The binder covered a patch of helix, strand and loop on a SAM-dependent methyltransferase from Bacteroidota, a surface where charged side chains lay beside hydrophobic ones. The binder was an antibody Fv, numbered here sequentially along each chain. All structures and effects described were computed, with predicted complexes judged at their interface, and none was measured.

Target sequence: MVNDAIKLEVDITDNEFDKIYPLAIQKKSRIHWTPVKVAKIVANLLVDKAGIKVLDVGSGVGKFCIVGATLTEGIFTGIEQRKYLVDISNSLFDNYGLENARAIHANVTSIDFGFYDAFYFYNPFMENLCKSRRIDDIVTLSENHYTEYIIYVHSQLLNLPNGTKIVTYCSNGIKIPNSYKKIASYENELLDLWVKKR

Starting design: VH: EVQLVESGGGLVQPGGSLRLSCAASEFTIGNRLLSWVRQAPGKGLEWVSVIRRGDRTEYADSVKGRFTISRDNSKNTLYLQMNSLRAEDTGVYYCARLFSPDNIYWGQGTLVTVSS VL: DIQMTQSPSSLSASVGDRVTITCQASQDVRGLLNWYQQKPGKAPKLLIFDARNLHTGVPSRFSASGSGTDFTFTISSLQPEDIATYYCHQTNTYPRTFGQGTRLEIK

Predicted structure:
């Protein structure tokens, strides 16, 4: 159940912003969700005109999509494998009338990247890096899905038009095709902007 | 659980006016996107109007200048004020939440008949 | 306003047939197009959103594709419960217009 009594604001702290979420979500570590500050930077980097279709891969509770849809006239689509998180996201988009945001319950390997104009990656590997140093037990299973995910994403990004923008946040393992150039970094080199060159 | 109940339809002469109401229950209309869609007898769906976040409104060309969408959050009710009615405005008027796939709800509709 | 033109206007088919309905927009809608099913006396039901995504709970015999101005909706093996009128609906630009509908009947 989302907190529909709280007014949506994006010029505030993460603690204040996160009050829109159910208490169970507020109690989770903030390292799982894109910080408001980062989301604002990413949205402004990716959306340079109205109607830019942005794909948020691994959207979680929809925080980046909420911030982006509030600040810009871009269209934000989140892909999330956990149905509960998709439901929270879509409930908040509806509650605040963010018609330019939606979340899809799907595996990334079922998504045609050609539909979208710009991309945001928040590497799930960051969760393992910040929560546990014993990645070996999870890494075996995560590496199989991670490898499939990396191969699919690389193939999809390879065939996109020149000028396509990608932002990666804490995404050490994501292989961006060589046809993309890293043109800027932010947040102590944790946030990278990539553009597909000709 | 979620209900949208339209009322205010009826028979009216060309050039007349009606005000449709749509009472919402099981959710607060707040800043939510709410629409009117109509369907003439034996015809297809026609998008009519929407009220959006911040009370911004949009209208189909066929009704622009004659119809006004509004809402009253204190009564949790959406309205459609229809002025200068024409025969072609005859149809069933639906109040609808047309948003994300999981948030699409339609009312049962209210009939408006414009006839001389 | 973007005009949405569906073809055919009506269609009769037998159970098990493959059924195809097309929708053409008067200008590019950037894939922001939904498909609805409306049964007599009922409110419309969403089947497909954003040109190709099957809504939760919709049978896999329904599919859709398309881009730009040209979109296609398919029922791979028609079932008796599929008797309905089908609408495309573009959500790219206000007014968010509907197609005129395709009435589907079973022989």

At the start, the target's Asp94 formed salt bridges with heavy-chain Arg32 and Arg97, and its Glu99 with heavy-chain Arg52 and light-chain Arg96. Heavy-chain Phe99 lay across the stretch between those acids, while light-chain CDR-L2 reached the target's Arg102, Asp112 and Phe115. Each mutant was compared with the baseline, the best design up to that point.

The first mutant combined heavy-chain L33N and N103S with light-chain D50L, and its predicted affinity was much lower. Heavy-chain Leu33 and Asn103 had rested against the target's Glu99 and Asp94, respectively, and light-chain Asp50 had paired with its Arg102. Leucine cannot form that salt bridge, but no reliable pose emerged, and the three edits could not be separated.

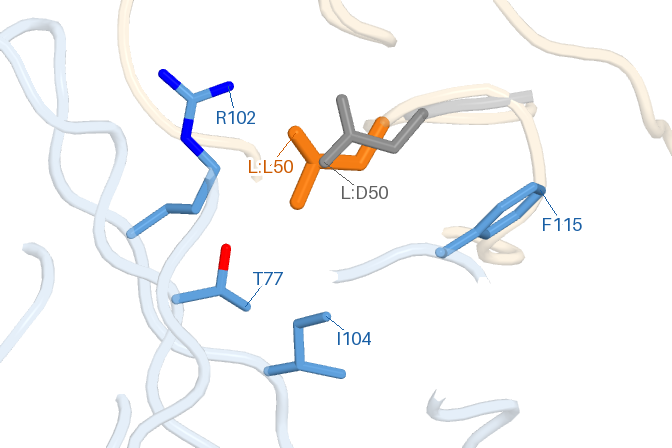
Light-chain D50L, with the old side chain in gray, the new one in orange, and target residues including Arg102 and Phe115 in blue. These views use one predicted model apiece and draw its polar contacts as dashes; the text goes by what most predictions agree on, which may be fewer bonds.

Heavy-chain R32Y, in CDR-H1, had a strongly negative predicted effect. The arginine had formed a salt bridge with the target's Asp94 and a hydrogen bond with Asn95, whereas tyrosine merely lay against Ser91 and Asp94. Heavy-chain Ser100 gained a hydrogen bond to the target's Asn90, but three contacts with Glu99 disappeared. Removing one charge pair seemed to have unsettled its neighbors.

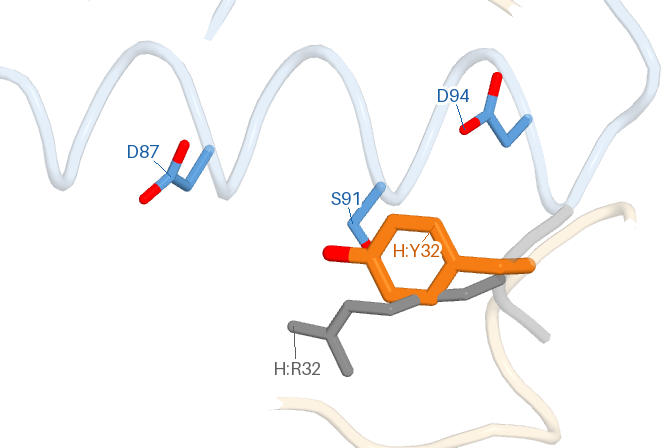
Heavy-chain R32Y near target Asp87, Ser91 and Asp94, with the old binder laid onto the new pose.

With heavy-chain F99Q and P101R and light-chain N53F, the next mutant outperformed the baseline in silico. In CDR-H3, Gln99 kept only the target's Asp94 among the phenylalanine's partners, while Arg101 hydrogen-bonded to the target backbone at Ala103, where proline had made no lasting contact. In CDR-L2, Phe53 covered the target's Ile104 and Ile111, whereas asparagine had only grazed Ile104. An aromatic ring suits such a hydrophobic pair, although no edit could be credited individually. All three were carried forward.

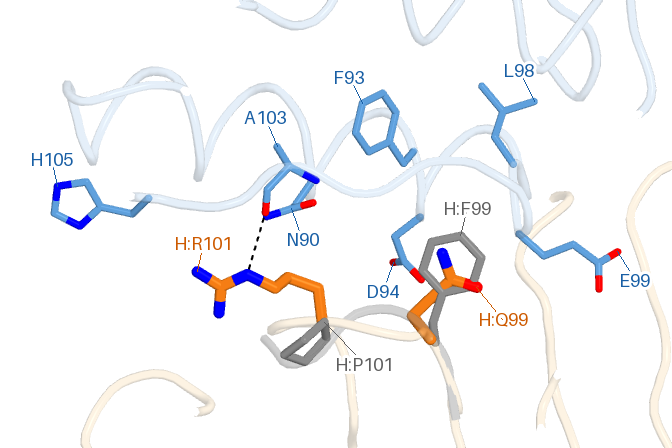
Heavy-chain F99Q and P101R among target residues including Phe93, Asp94, Glu99 and Ala103.

Heavy-chain L98V was predicted to be helpful. The leucine had no steady partner on the target and the valine scarcely reached Asp94, so the benefit was probably indirect, with the shorter, branched side chain reseating CDR-H3. Heavy-chain Ser100 now hydrogen-bonded to the target backbone at Glu99 and Ala101, and heavy-chain Leu33 gained contact with Gly97. Heavy-chain Asn103 lost its contacts, while Asp102 left the like-charged target Asp87 and paired with the target's Arg102. This mutant became the baseline.

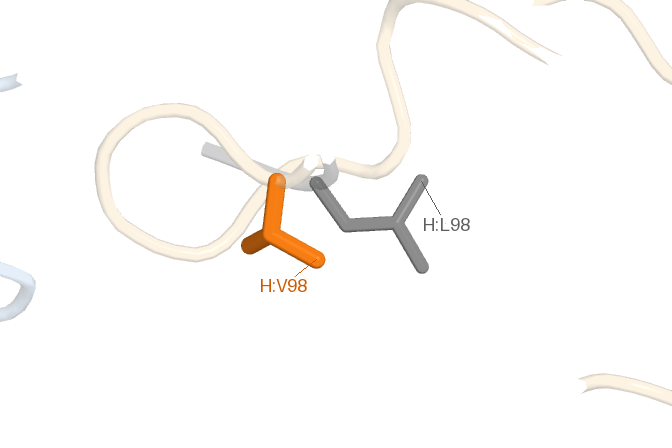
Heavy-chain L98V, with no target residue near enough to be drawn.

Heavy-chain R97Q and D102R together with light-chain F49W gave a mutant expected to be a far weaker binder. The CDR-H3 edits removed the partners of the target's Asp94 and Arg102, and the second risked setting arginine against arginine. The light-chain edit enlarged a framework ring that had lain on the target's Arg102 and Ile104. The pose was too uncertain to show which mattered most.

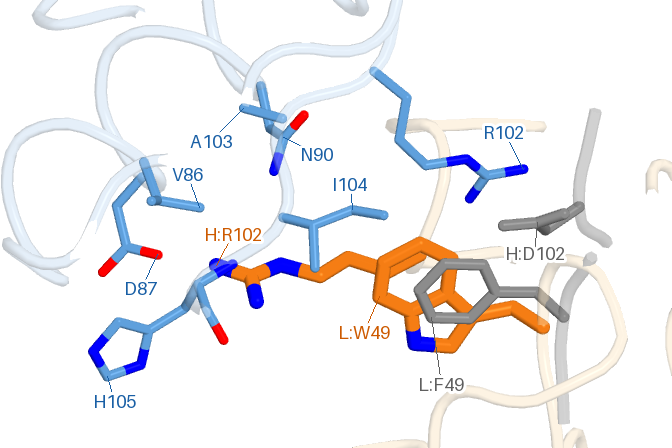
Heavy-chain D102R and light-chain F49W near target Asp87, Arg102 and Ile104, with the mutant laid onto the baseline pose.

Predicted affinity was also much lower with heavy-chain L33E and R53A plus light-chain G31W. Heavy-chain Leu33 had contacted the target's Gly97 and Glu99, so a glutamate there may have been repelled. Heavy-chain Arg53, in CDR-H2, had covered Gly97 and Leu98 with a reach that alanine lacks, and light-chain Gly31 had just brushed the target's Phe115. Without a dependable pose, these explanations remained tentative.

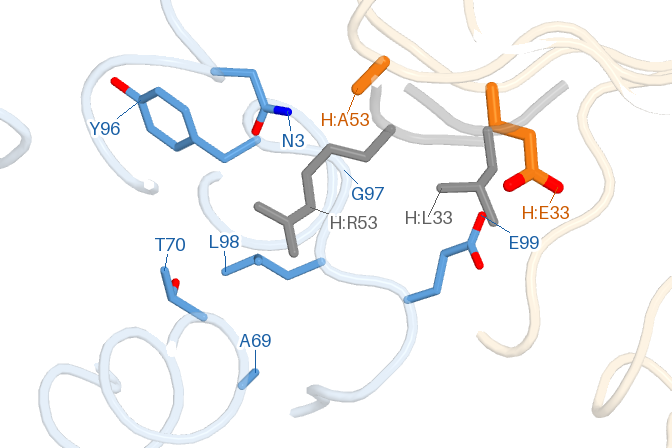
Heavy-chain R53A and L33E beside target residues including Tyr96, Gly97, Leu98 and Glu99.

The mutant carrying heavy-chain R32K, L33Y and Q99I underperformed in silico. Lys32 touched the target's Asp94 but, despite its charge, did not keep the salt bridge. Ile99 could not make the hydrogen bond to Asp94 that glutamine made in the baseline. Tyr33 gained a hydrogen bond to the target's Glu99, while heavy-chain Ser100 lost its bond to that residue's backbone. The losses around Asp94 plausibly outweighed the gain.

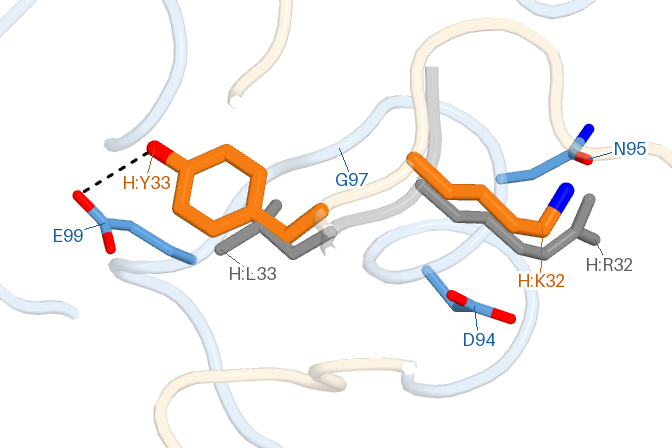
Heavy-chain R32K and L33Y with target Asp94, Asn95, Gly97 and Glu99.

On its own, heavy-chain R32N was predicted to be very harmful. Short, neutral asparagine held no steady contact where arginine had engaged the target's Asp94 and Asn95. Tyrosine, lysine and asparagine had all failed to keep the salt bridge, suggesting that the site needed arginine's reach and broad guanidinium group as well as its charge.

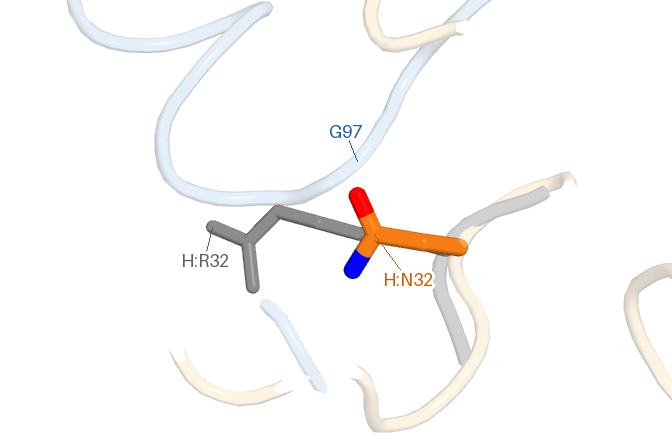
Heavy-chain R32N and target Gly97, with the old binder laid onto the new pose.

Light-chain G31V, in CDR-L1, lowered predicted affinity sharply. The glycine had sat at the edge of the target's Phe115, but the valine met Lys19 and Ile20 in a different pose altogether. Glycine takes little room and allows unusual backbone angles, and either property may have been needed for the original fit.

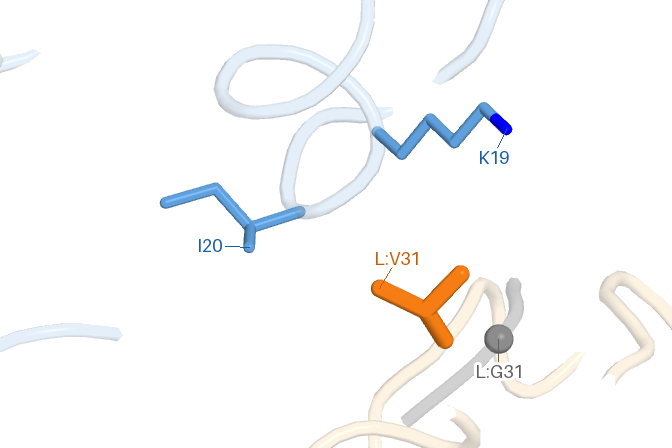
Light-chain G31V with target Lys19 and Ile20, the old binder being laid onto the new pose.

For heavy-chain R97G with light-chain R30Y and Y94F, the predicted effect was strongly negative. Glycine removed a salt bridge to the target's Asp94, and phenylalanine removed the CDR-L3 hydroxyl that bonded to Glu99. Light-chain Arg30 had hydrogen-bonded to the target's Gly51 backbone, though it also lay near the like-charged Lys53. No trustworthy pose was found, and any relief of that repulsion was evidently insufficient.

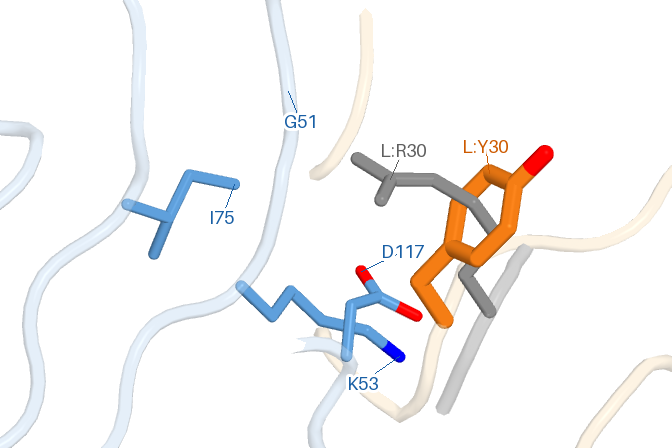
Light-chain R30Y near target Gly51, Lys53, Ile75 and Asp117, with the mutant laid onto the baseline pose.

Heavy-chain R32Y returned alongside light-chain L32P and R52E, and the mutant underperformed badly in silico. Its pose could not be settled. The heavy-chain edit again removed a partner of the target's Asp94 and might alone have explained the result. Light-chain Leu32 had only skimmed the target's Ile75 and Phe115, and light-chain Arg52 its Asp112, but proline could have distorted CDR-L1 and glutamate could have repelled that aspartate.

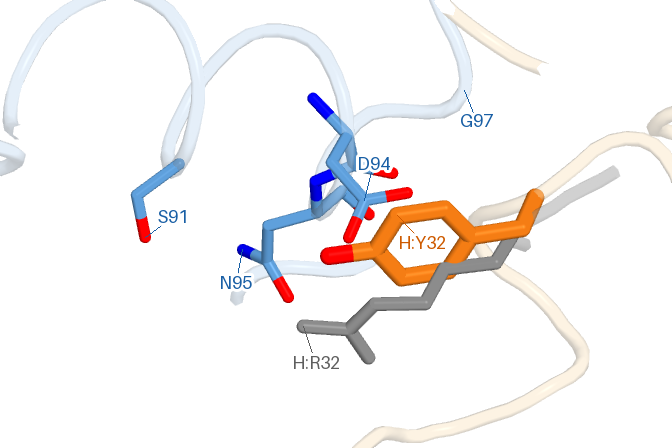
Heavy-chain R32Y near target Ser91, Asp94 and Asn95, with the mutant laid onto the baseline pose.

A mutant with heavy-chain N31L and R53M and light-chain Y94H was expected to bind much more weakly. Heavy-chain Asn31 had been loosely associated with the target's Asp4, Asn95 and Gly97, and heavy-chain Arg53 had lain over Gly97 and Leu98. Histidine can form hydrogen bonds, but it is shorter than tyrosine and may not have reached the target's Glu99. No credible pose was available to test that idea.

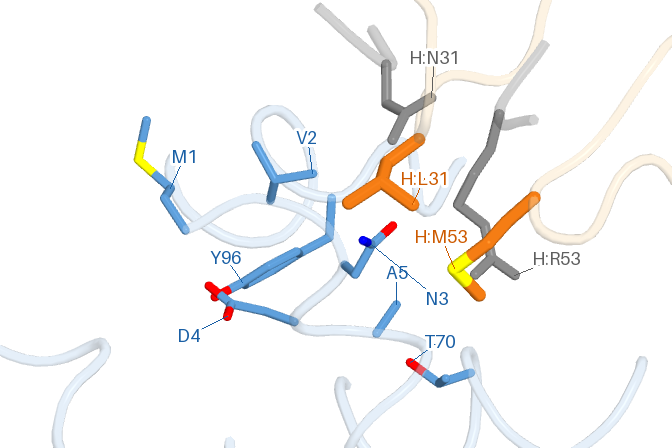
Heavy-chain N31L and R53M near target residues including Asn3, Asp4, Thr70 and Tyr96.

The single light-chain edit R96S, in CDR-L3, was predicted to be highly harmful. Serine made no lasting contact in place of the salt bridge to the target's Glu99, and the pose shifted. Light-chain Tyr94 settled against Glu99, but heavy-chain Ser100 lost its bond to that residue's backbone and heavy-chain Asp102 lost its salt bridge. The arginine thus appeared to help position both chains.

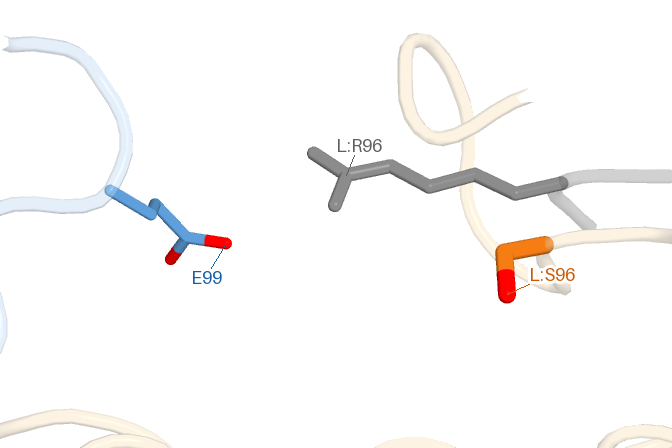
Light-chain R96S and target Glu99.

Predicted affinity fell steeply with light-chain D50V. The aspartate had paired with the target's Arg102 and touched Phe115, and the mutant had no well-defined pose. Valine might suit a neighboring aromatic ring but cannot balance an arginine, so this isolated edit pointed to a need for negative charge.

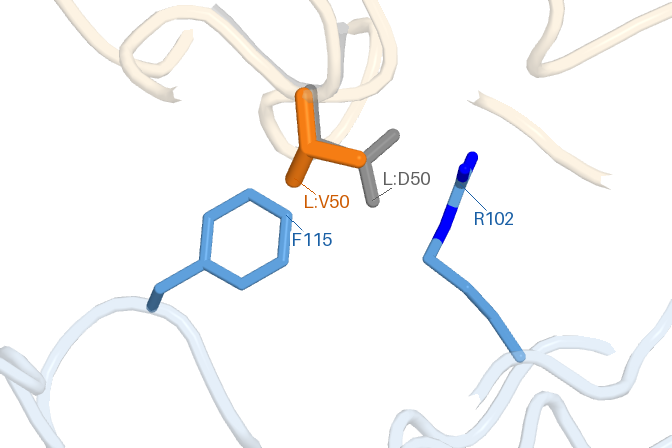
Light-chain D50V near target Arg102 and Phe115, with the mutant laid onto the baseline pose.

Light-chain F49R, D50W and R52H together had a large negative predicted effect. They put a positive charge where phenylalanine had met the target's Arg102 and Ile104, replaced Arg102's acidic partner with a bulky ring, and altered a marginal contact with Asp112. The pose was unresolved, but the outcome agreed with the other mutants lacking light-chain Asp50.

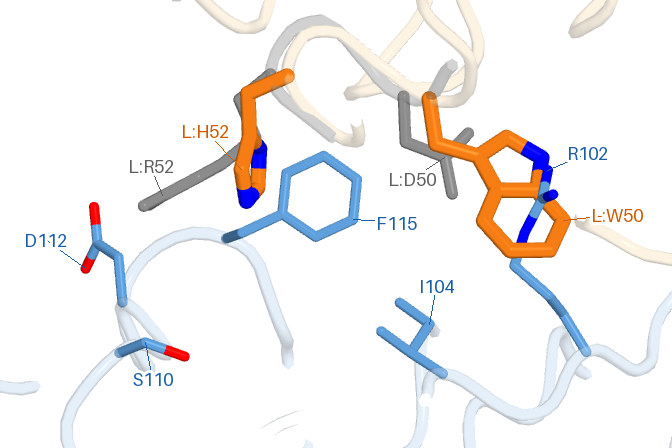
Light-chain D50W and R52H near target Arg102, Ile104, Asp112 and Phe115, with the mutant laid onto the baseline pose.

Heavy-chain R53I and R101W with light-chain F49V produced a mutant expected to be a much weaker binder. In a shifted pose, heavy-chain Ile53 met the target's Tyr96 instead of Gly97 and Leu98, and light-chain Val49 made no steady contact. Heavy-chain Trp101 lay against the target's Arg102, removing a like-charge pairing, but heavy-chain Ser100 lost both backbone hydrogen bonds. The local gain apparently could not offset the wider losses.

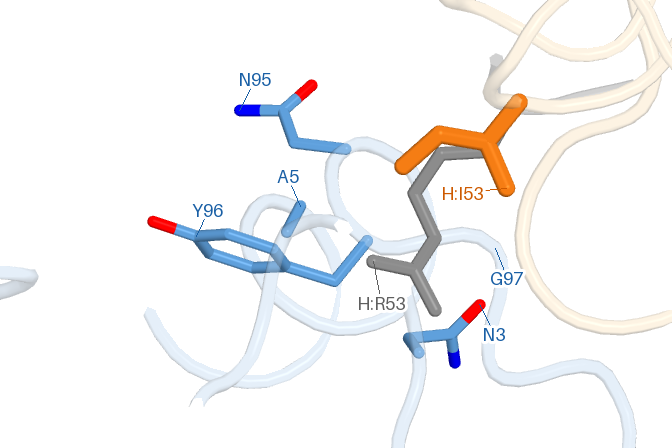
Heavy-chain R53I near target residues including Asn95, Tyr96 and Gly97, with the old binder laid onto the new pose.

The best design overall carried heavy-chain L98V, F99Q and P101R and light-chain N53F. Its interface was modelled with confidence, and its predicted affinity was far higher than that of the starting design.

Final design: VH: EVQLVESGGGLVQPGGSLRLSCAASEFTIGNRLLSWVRQAPGKGLEWVSVIRRGDRTEYADSVKGRFTISRDNSKNTLYLQMNSLRAEDTGVYYCARVQSRDNIYWGQGTLVTVSS VL: DIQMTQSPSSLSASVGDRVTITCQASQDVRGLLNWYQQKPGKAPKLLIFDARFLHTGVPSRFSASGSGTDFTFTISSLQPEDIATYYCHQTNTYPRTFGQGTRLEIK

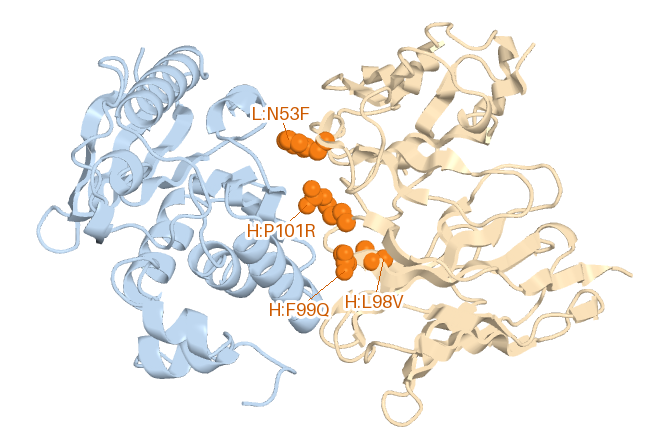
The final complex, with the target in pale blue, the binder in pale orange, and side chains that differ from the start as orange spheres.

The predictions favored a binder that satisfied three charged target residues. Asp94 was met by heavy-chain Arg32, Arg97 and Gln99; Glu99 by heavy-chain Arg52 and light-chain Arg96 and Tyr94; and Arg102 by light-chain Asp50 and heavy-chain Asp102. Single edits gave the clearest evidence for arginine at heavy-chain 32 and light-chain 96 and for an acid at light-chain 50.

Around those pairs, the predictions favored valine at heavy-chain 98, which accompanied backbone hydrogen bonds from the nearby Ser100, and glycine at light-chain 31. Phenylalanines at light-chain 49 and 53 covered the hydrophobic patch around the target's Ile104, although they were tested only in combined edits. The changes to avoid were neutralizing or reversing the paired charges, adding bulk at light-chain 31, and gaining a local contact at the cost of the surrounding polar network.